Changing a nanobody against a PKNOX2-like protein

The target is the putative homeobox protein PKNOX2-like from Penaeus, possibly one domain of it: MNASLSASDSRRRTHQHPREAIEVLTAWLTEHRDHPYPDDDQKASLVRRTGLSTQQVGHWFTNARRRLLPKLRADLTKE

The starting nanobody, numbered sequentially rather than by an antibody scheme: QVQLQESGGGLVMTGGSLRLSCAVSGRTSGIYSMAWFRQAPGKEREFVSGMILILETTYSADSVKDRFTISRDKTKNTVYLQMNSLKPEDTAVYYCAAARTHFRSELRNPETIDYWGQGTQVTVSS

Backbone model:
Amino acid sequence: MNASLSASDSRRRTHQHPREAIEVLTAWLTEHRDHPYPDDDQKASLVRRTGLSTQQVGHWFTNARRRLLPKLRADLTKE
Amino acid sequence: QVQLQESGGGLVMTGGSLRLSCAVSGRTSGIYSMAWFRQAPGKEREFVSGMILILETTYSADSVKDRFTISRDKTKNTVYLQMNSLKPEDTAVYYCAAARTHFRSELRNPETIDYWGQGTQVTVSS
Repeated sequence: MNASLSASDSRRRTHQHPREAIEVLTAWLTEHRDHPYPDDDQKASLVRRTGLSTQQVGHWFTNARRRLLPKLRADLTKE
Repeated sequence: QVQLQESGGGLVMTGGSLRLSCAVSGRTSGIYSMAWFRQAPGKEREFVSGMILILETTYSADSVKDRFTISRDKTKNTVYLQMNSLKPEDTAVYYCAAARTHFRSELRNPETIDYWGQGTQVTVSS
């Protein structure tokens, strides 16, 4: 039995359509809007769920906290 | 509670156009997506078109994607469905829907919708 095969690395991520990856991050931001800073474990989980790199997730949150978070704190059905 | 009121339905000839409106009112915080569904007699309610509000992304069911467009007027709390090139098989009651989800996969499923309008009838005649 050969347990040393590296094929498991390709299965760590459930690959999602790119729009679905952003929806995962948006949902996380919404849920954590009072403290929108994922710690290392939360970021690793988001990396796994989205198929994005750690750097991509970090950059997304930097931008989202400035651009999307104010909209989430307002009522999105209104301007 | 959220209230959704559709308008703009009616009788139209094949090849014609209609624009449906959905006025959104009430306690609307926490609504993250909007959609249109339709239900023909004897059939299940089916997804037509949807929008994820924060991302401003839209999408439509394959059967209508070249003919129907969801949009909104950000200043009026109103979502629209523009229906062009109407066919008899588009005849249905059309429902506005609102959901707390950011996920298009959930928005397509009527069982995950949080709020429904009362519906407006669209009838397409030959």

All structures and all shifts in binding described here are computed predictions, unconfirmed by experiment.

1. What happens when the nanobody's threonine 28 changes to glutamine, isoleucine 54 to asparagine and arginine 104 to asparagine? The result is a large predicted loss against the starting design, with no reliable placement on the target. In the starting complex, Thr28 hydrogen bonds to the target's Asp75 and Thr77, and the backbone of Arg104 bonds to its Glu23. Ile54, in CDR2, nestles among the target's Leu68, Lys71, Leu72 and Leu76. Polar asparagine probably suits that greasy patch poorly, though any of the changes could contribute.

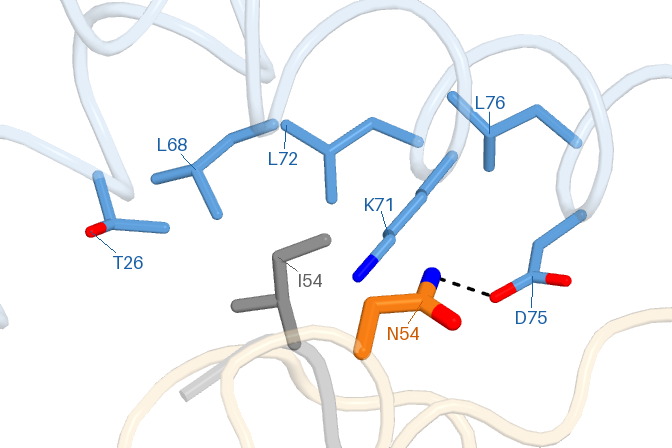
Isoleucine 54 to asparagine near the target's Leu68, Lys71, Leu72 and Leu76, with the old side chain gray, the new one orange and target residues blue. Throughout, dashed lines are the polar contacts of just the one model drawn; the description keeps to bonds found in a majority of the models.

2. How does a design fare with serine 29 to arginine, isoleucine 31 to serine and isoleucine 54 to glutamine? The modelled interaction gets much weaker, and its geometry becomes uncertain. Ser29 in CDR1 makes a backbone hydrogen bond to the target's Asp75, while Ile31 rests against its Thr77. Replacing both isoleucines with polar residues may strip away too much nonpolar contact.

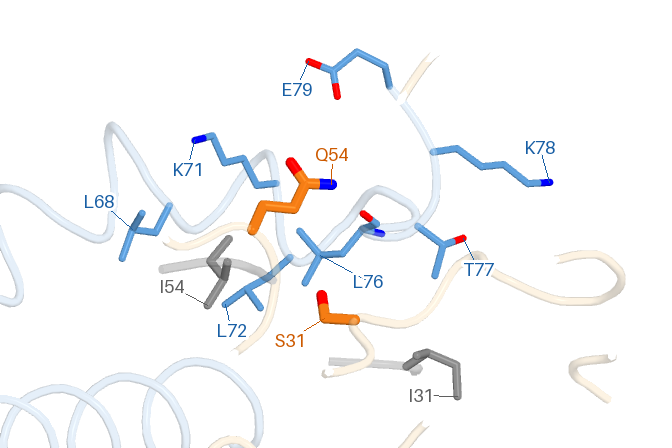
Isoleucine 54 to glutamine and isoleucine 31 to serine, overlaid on the earlier pose near the target's Leu72, Leu76 and Thr77.

3. What about changing leucine 53 to tyrosine, isoleucine 54 to glutamine and leucine 55 to valine? This is expected to hurt badly, and no dependable complex emerges. These CDR2 neighbours form a hydrophobic strip, with Leu53 on the target's Leu76 and Leu55 on its Ile22. A polar residue at 54 is again a suspect, but again it does not come alone.

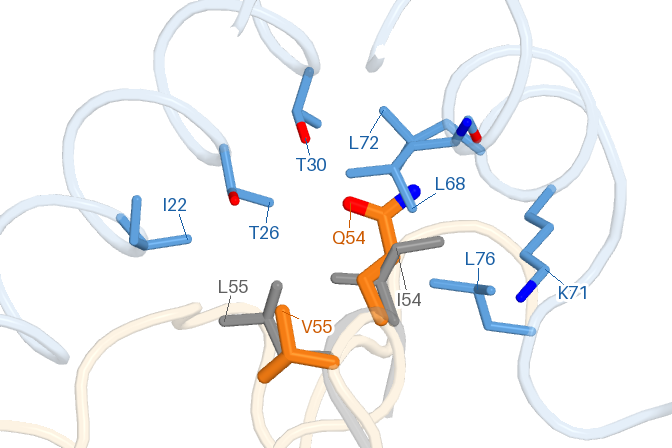
Isoleucine 54 to glutamine and leucine 55 to valine, overlaid on the earlier pose near the target's Ile22, Leu68 and Leu72.

4. What does histidine 102 to proline do in CDR3? It brings a large predicted loss and leaves the nanobody without a settled position. His102 lies against Thr26 and Ala27 on a target helix and hydrogen bonds to its Thr30. Proline has no side-chain group for that bond and restricts the backbone, either of which could matter.

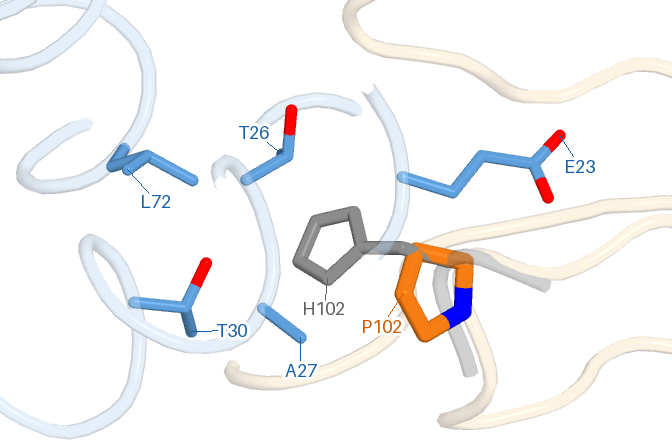
Histidine 102 to proline, overlaid on the earlier pose beside the target's Thr26, Ala27 and Thr30.

5. What follows from tyrosine 32 to leucine, phenylalanine 103 to leucine and arginine 104 to tyrosine? The design shows a predicted gain and becomes the best design so far, so all three changes carry forward. Tyr32 contacts the target's Thr30 and Leu76 and hydrogen bonds to its Arg33, whereas Leu32 only grazes Leu76. Leu103 keeps phenylalanine's contacts with the target's Glu23 and Val24 but not Ala27. Tyr104 retains the backbone bond to Glu23 and removes a positive charge near the target's Arg19, which plausibly relieves repulsion. The nanobody also shifts: its Thr57, Thr58 and Tyr59 now reach Arg19, while its Thr28 lets go of the target. No single change can take the credit.

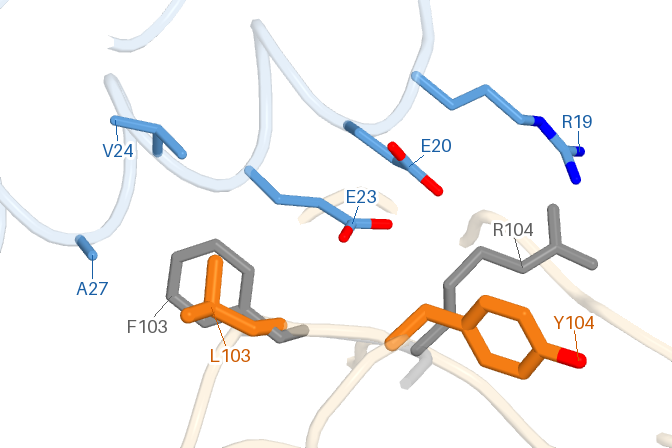
Phenylalanine 103 to leucine and arginine 104 to tyrosine, near the target's Arg19, Glu23, Val24 and Ala27.

6. What is the effect of tyrosine 104 to phenylalanine? Compared with the best design so far, the modelled interaction is far weaker, with no trustworthy binding arrangement. Only a hydroxyl is removed, and Tyr104 bonds to the target's Glu23 through its backbone, so the contacts do not explain this result.

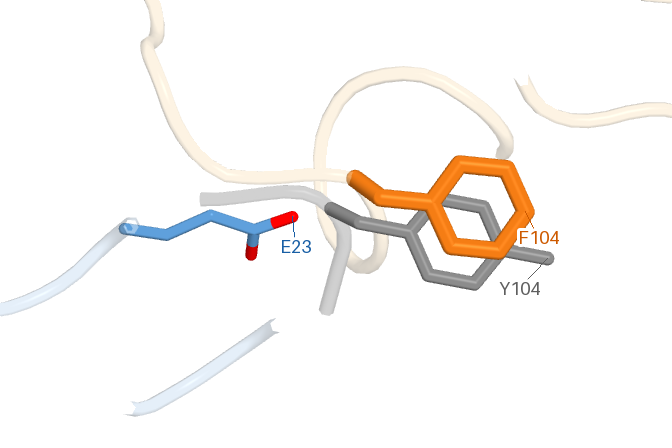
Tyrosine 104 to phenylalanine, beside the target's Glu23.

7. How do isoleucine 52 to valine, leucine 55 to phenylalanine and threonine 57 to isoleucine work together? They give a large predicted loss, and the fit cannot be reliably modelled. In the best design so far, Ile52 touches the target's Glu23, Leu55 its Ile22, Glu23 and Thr26, and Thr57 its Arg19. All the replacements are hydrophobic, which suggests that shape matters here as well as greasiness.

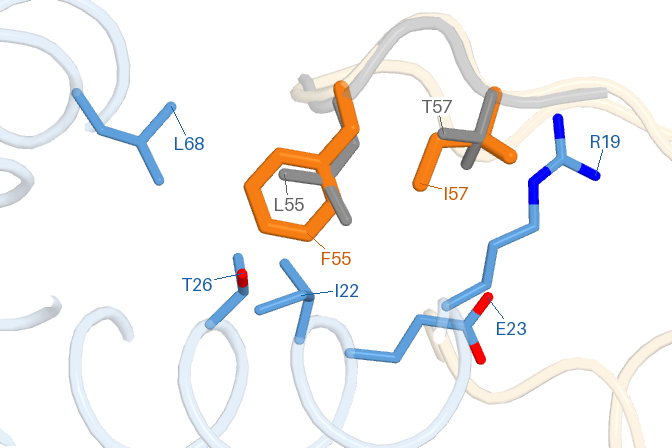
Leucine 55 to phenylalanine and threonine 57 to isoleucine, overlaid on the earlier pose near the target's Arg19, Ile22 and Glu23.

8. What if serine 29 changes to tyrosine, threonine 57 to glutamate and histidine 102 to asparagine? The combination is expected to hurt greatly and yields no clear docking position. Ser29 now only brushes the target's Asp75 and Leu76. Glutamate at 57 could in principle pair with the target's Arg19, but its Glu23 is also near. Asparagine may be too short to reproduce the bond from His102 to the target's Thr30.

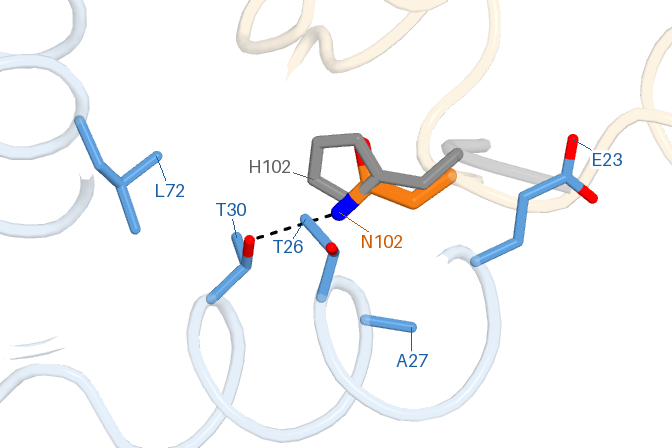
Histidine 102 to asparagine, near the target's Thr26, Ala27 and Thr30.

9. How does CDR3 respond to histidine 102 to proline, leucine 103 to phenylalanine and tyrosine 104 to isoleucine? The modelled interaction weakens sharply, leaving the complex ill defined. All three original residues meet the target helix between Glu23 and Thr30. Phenylalanine at 103 is compatible with the starting complex, whereas proline at 102 causes a large predicted loss unaided, making it the likelier culprit.

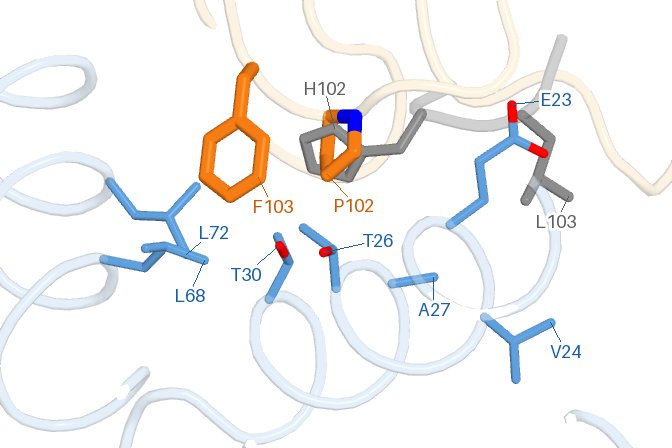
Histidine 102 to proline and leucine 103 to phenylalanine, near the target's Glu23, Val24, Thr26 and Thr30.

10. What comes of threonine 28 to alanine, serine 29 to histidine and leucine 55 to valine? A large loss is predicted, with no convincing placement. Thr28 and Ser29 make little contact in the best design so far, so suspicion falls on position 55. Valine is shorter than leucine and may fail to reach the target's Ile22, Glu23 and Thr26, though it is not tested alone.

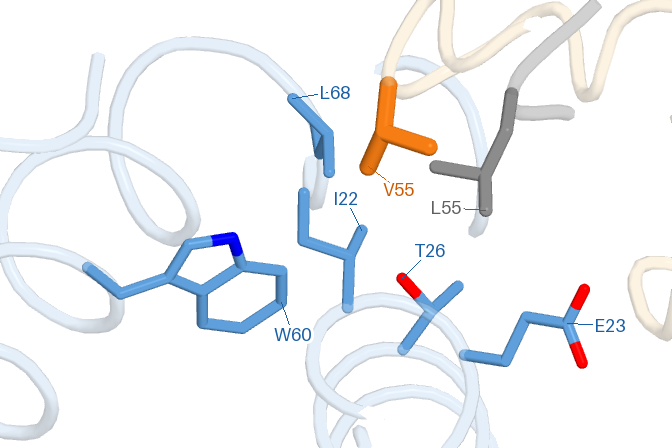
Leucine 55 to valine, near the target's Ile22, Glu23 and Thr26.

11. And histidine 102 to tyrosine? This change is expected to hurt severely, and the nanobody's position becomes doubtful. Tyrosine offers a ring and a hydrogen-bonding group, but it is longer than histidine. It may be unable to bond to the target's Thr30 while fitting against Thr26 and Ala27.

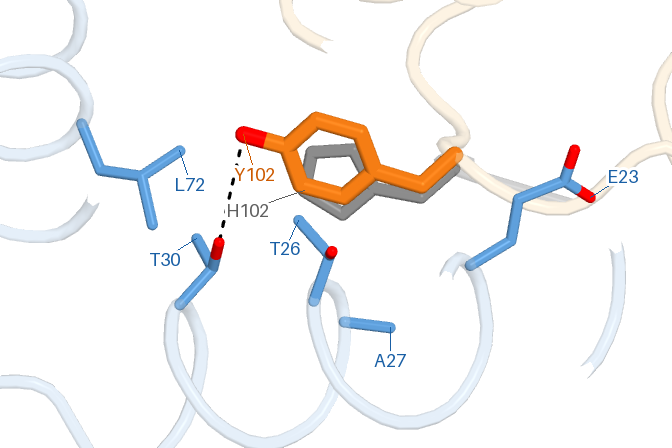
Histidine 102 to tyrosine, beside the target's Thr26, Ala27 and Thr30.

12. What happens when histidine 102 to tyrosine comes with threonine 28 to leucine and serine 29 to asparagine? The predicted loss is again large, with no dependable complex. The two CDR1 positions have little hold on the target beforehand, and changing them does not compensate. Losing the histidine's fit at the target's Thr30 could account for the result.

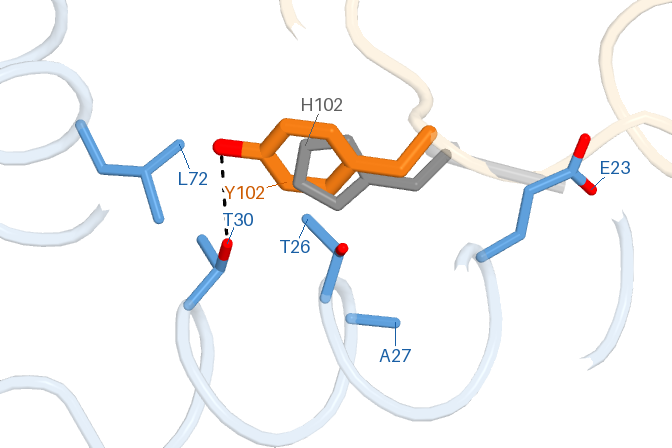
Histidine 102 to tyrosine, with the target's Glu23, Thr26, Ala27 and Thr30.

13. What do threonine 58 to valine, tyrosine 59 to phenylalanine and leucine 103 to arginine do? They make the modelled interaction much weaker and its arrangement uncertain. Thr58 bonds to the target's Arg19 through its backbone, which valine could also do. Tyr59 leans on Arg19 and hydrogen bonds to the target's Glu23, and phenylalanine lacks the hydroxyl for that bond. Arginine at 103 also puts a charge where leucine meets the target's nonpolar Val24. These possible costs cannot be separated.

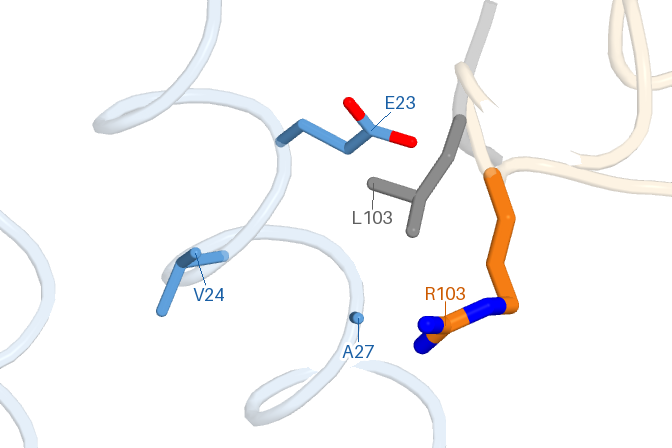
Leucine 103 to arginine, near the target's Glu23, Val24 and Ala27.

14. How does leucine 55 to aspartate fare? It produces a large predicted loss, and no reliable fit is found. Leu55 covers the target's Ile22, Glu23 and Thr26. Aspartate probably sacrifices that hydrophobic contact while bringing a negative charge close to the already negative Glu23.

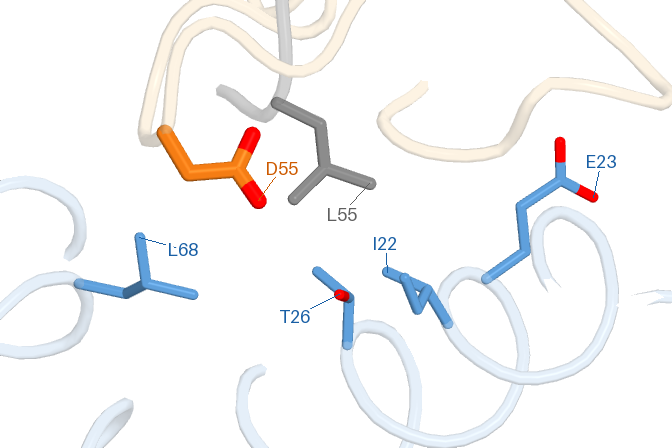
Leucine 55 to aspartate, near the target's Ile22, Glu23 and Thr26.

15. What does threonine 57 to tyrosine bring? The modelled interaction gets much stronger, and this becomes the best design so far, keeping Tyr57 from here on. Threonine touches only the target's Arg19, whereas tyrosine spans Arg19, Ile22 and Glu23. Its broad ring probably makes better use of the isoleucine and the carbon stems of the two charged residues. Elsewhere, the nanobody's Thr28 regains its hydrogen bonds to the target's Asp75 and Thr77, while Leu55 loses contact with the target's Thr26.

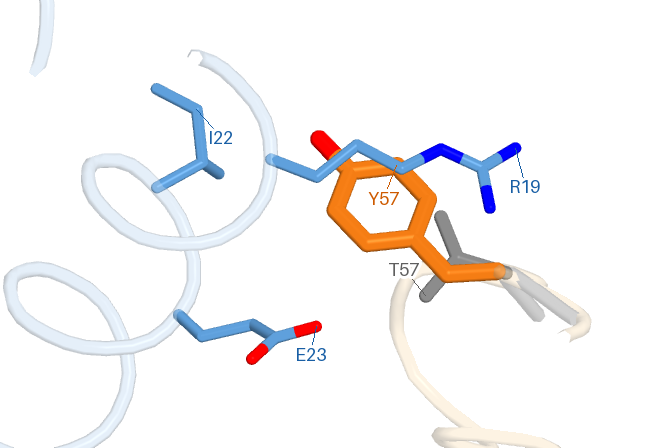
Threonine 57 to tyrosine, beside the target's Arg19, Ile22 and Glu23.

16. What about leucine 53 to serine? This is expected to hurt relative to the best design so far. Leucine rests on the target's Leu76, while small, polar serine makes no lasting contact. The nanobody's Thr28 also releases the target's Asp75 and Thr77, and a new hydrogen bond from Ser29 to the backbone of the target's Lys78 apparently does not make up the difference. Leu53 seems to help hold this target loop in place.

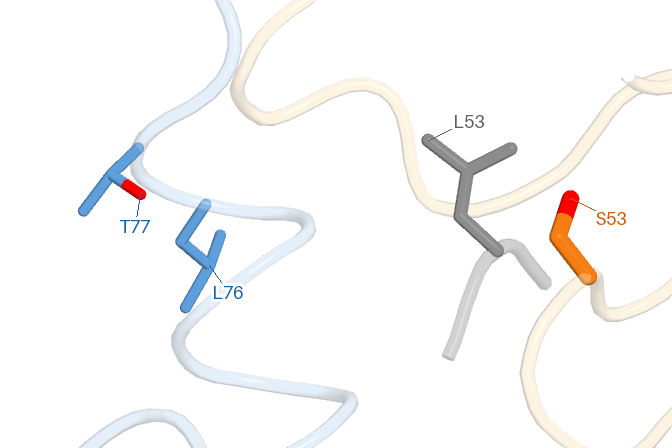
Leucine 53 to serine, near the target's Leu76 and Thr77.

17. What follows from tyrosine 104 to aspartate? The outcome is a large predicted loss, without a credible placement. Aspartate could still make the backbone bond to the target's Glu23, but its charge may be repelled by that residue and nearby Glu20. Charge cannot be the whole story at 104, since neutral phenylalanine also brings a large predicted loss.

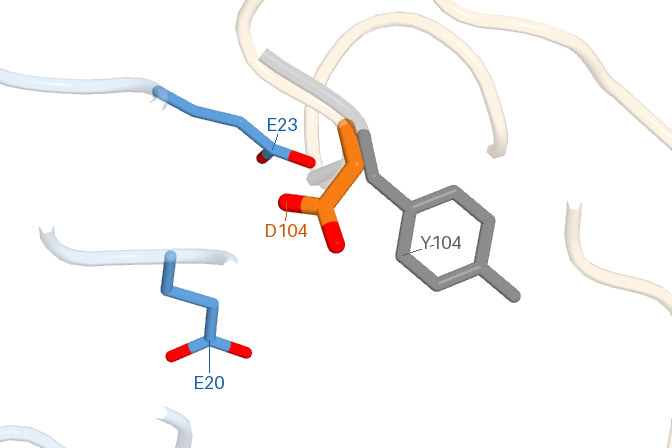
Tyrosine 104 to aspartate, overlaid on the earlier pose near the target's Glu20 and Glu23.

18. What is the effect of leucine 103 to proline? The modelled interaction becomes far weaker, and the binding geometry is unresolved. Leu103 sits against the target's Glu23 and Val24. Proline has less reach and may bend CDR3 away from the shape that lets His102 and Tyr104 form their hydrogen bonds.

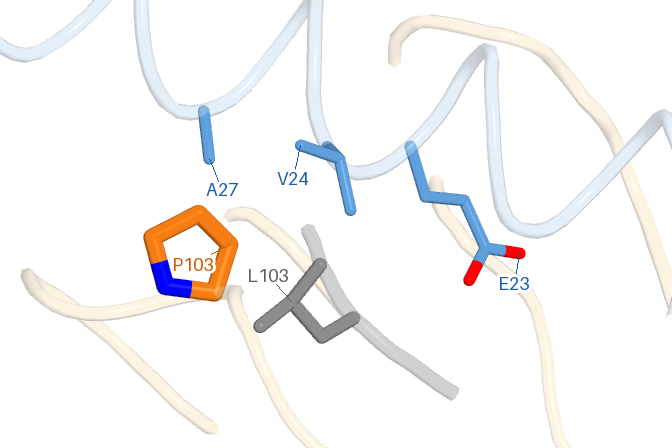
Leucine 103 to proline, overlaid on the earlier pose near the target's Glu23, Val24 and Ala27.

19. How does a design fare with tyrosine 57 to serine, histidine 102 to leucine and tyrosine 104 to phenylalanine? It is expected to hurt considerably, and no dependable complex results. Serine lacks the ring that covers the target's Arg19, Ile22 and Glu23, and leucine's side chain cannot hydrogen bond to its Thr30. Phenylalanine at 104 gives a large predicted loss alone in design 6, so all three changes are suspects.

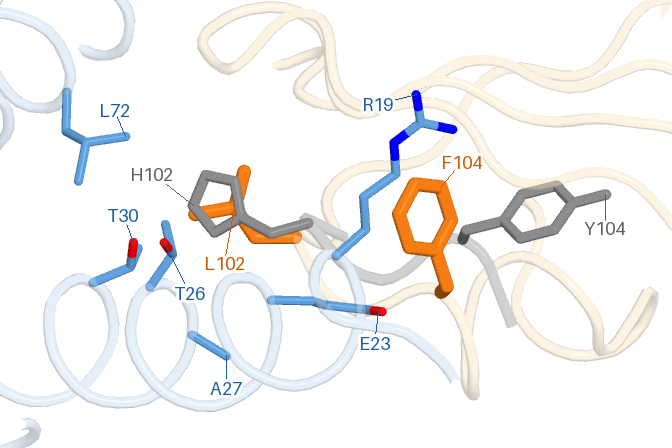
Histidine 102 to leucine and tyrosine 104 to phenylalanine, near the target's Glu23, Thr26 and Thr30.

The best design overall is design 15, which combines tyrosine 32 to leucine, threonine 57 to tyrosine, phenylalanine 103 to leucine and arginine 104 to tyrosine. It has a confidently modelled interface and a large predicted gain over the start. Its sequence is: QVQLQESGGGLVMTGGSLRLSCAVSGRTSGILSMAWFRQAPGKEREFVSGMILILEYTYSADSVKDRFTISRDKTKNTVYLQMNSLKPEDTAVYYCAAARTHLYSELRNPETIDYWGQGTQVTVSS

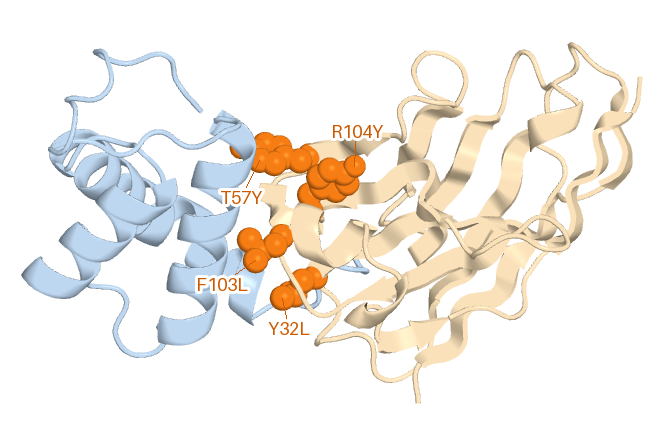
The whole final complex, with the target pale blue, the nanobody pale orange and side chains that differ from the start as orange spheres.

The predictions favor a hydrophobic CDR2, with Leu53 on the target's Leu76, Ile54 among its Leu68, Lys71, Leu72 and Leu76, and Leu55 on its Ile22. Position 54 is never changed alone, so the case there is less direct. Around the target's Arg19 and Glu23, they favor a broad tyrosine ring at 57, supported by the backbone of Thr58 and by Tyr59. In CDR3, they favor histidine at 102 to bond with the target's Thr30, a nonpolar residue such as leucine at 103, and tyrosine at 104, for reasons the contacts leave unclear. The nanobody's Thr28, Ser29 and Ile31, with framework Arg72 and Lys74, hold the target's loop from Asp75 to Glu79.

The predictions argue against polar residues at 53 to 55, aspartate at 55 or 104 near the target's Glu23, proline at 102 or 103, and every tested replacement for His102. Even removing the hydroxyl of Tyr104 is expected to hurt.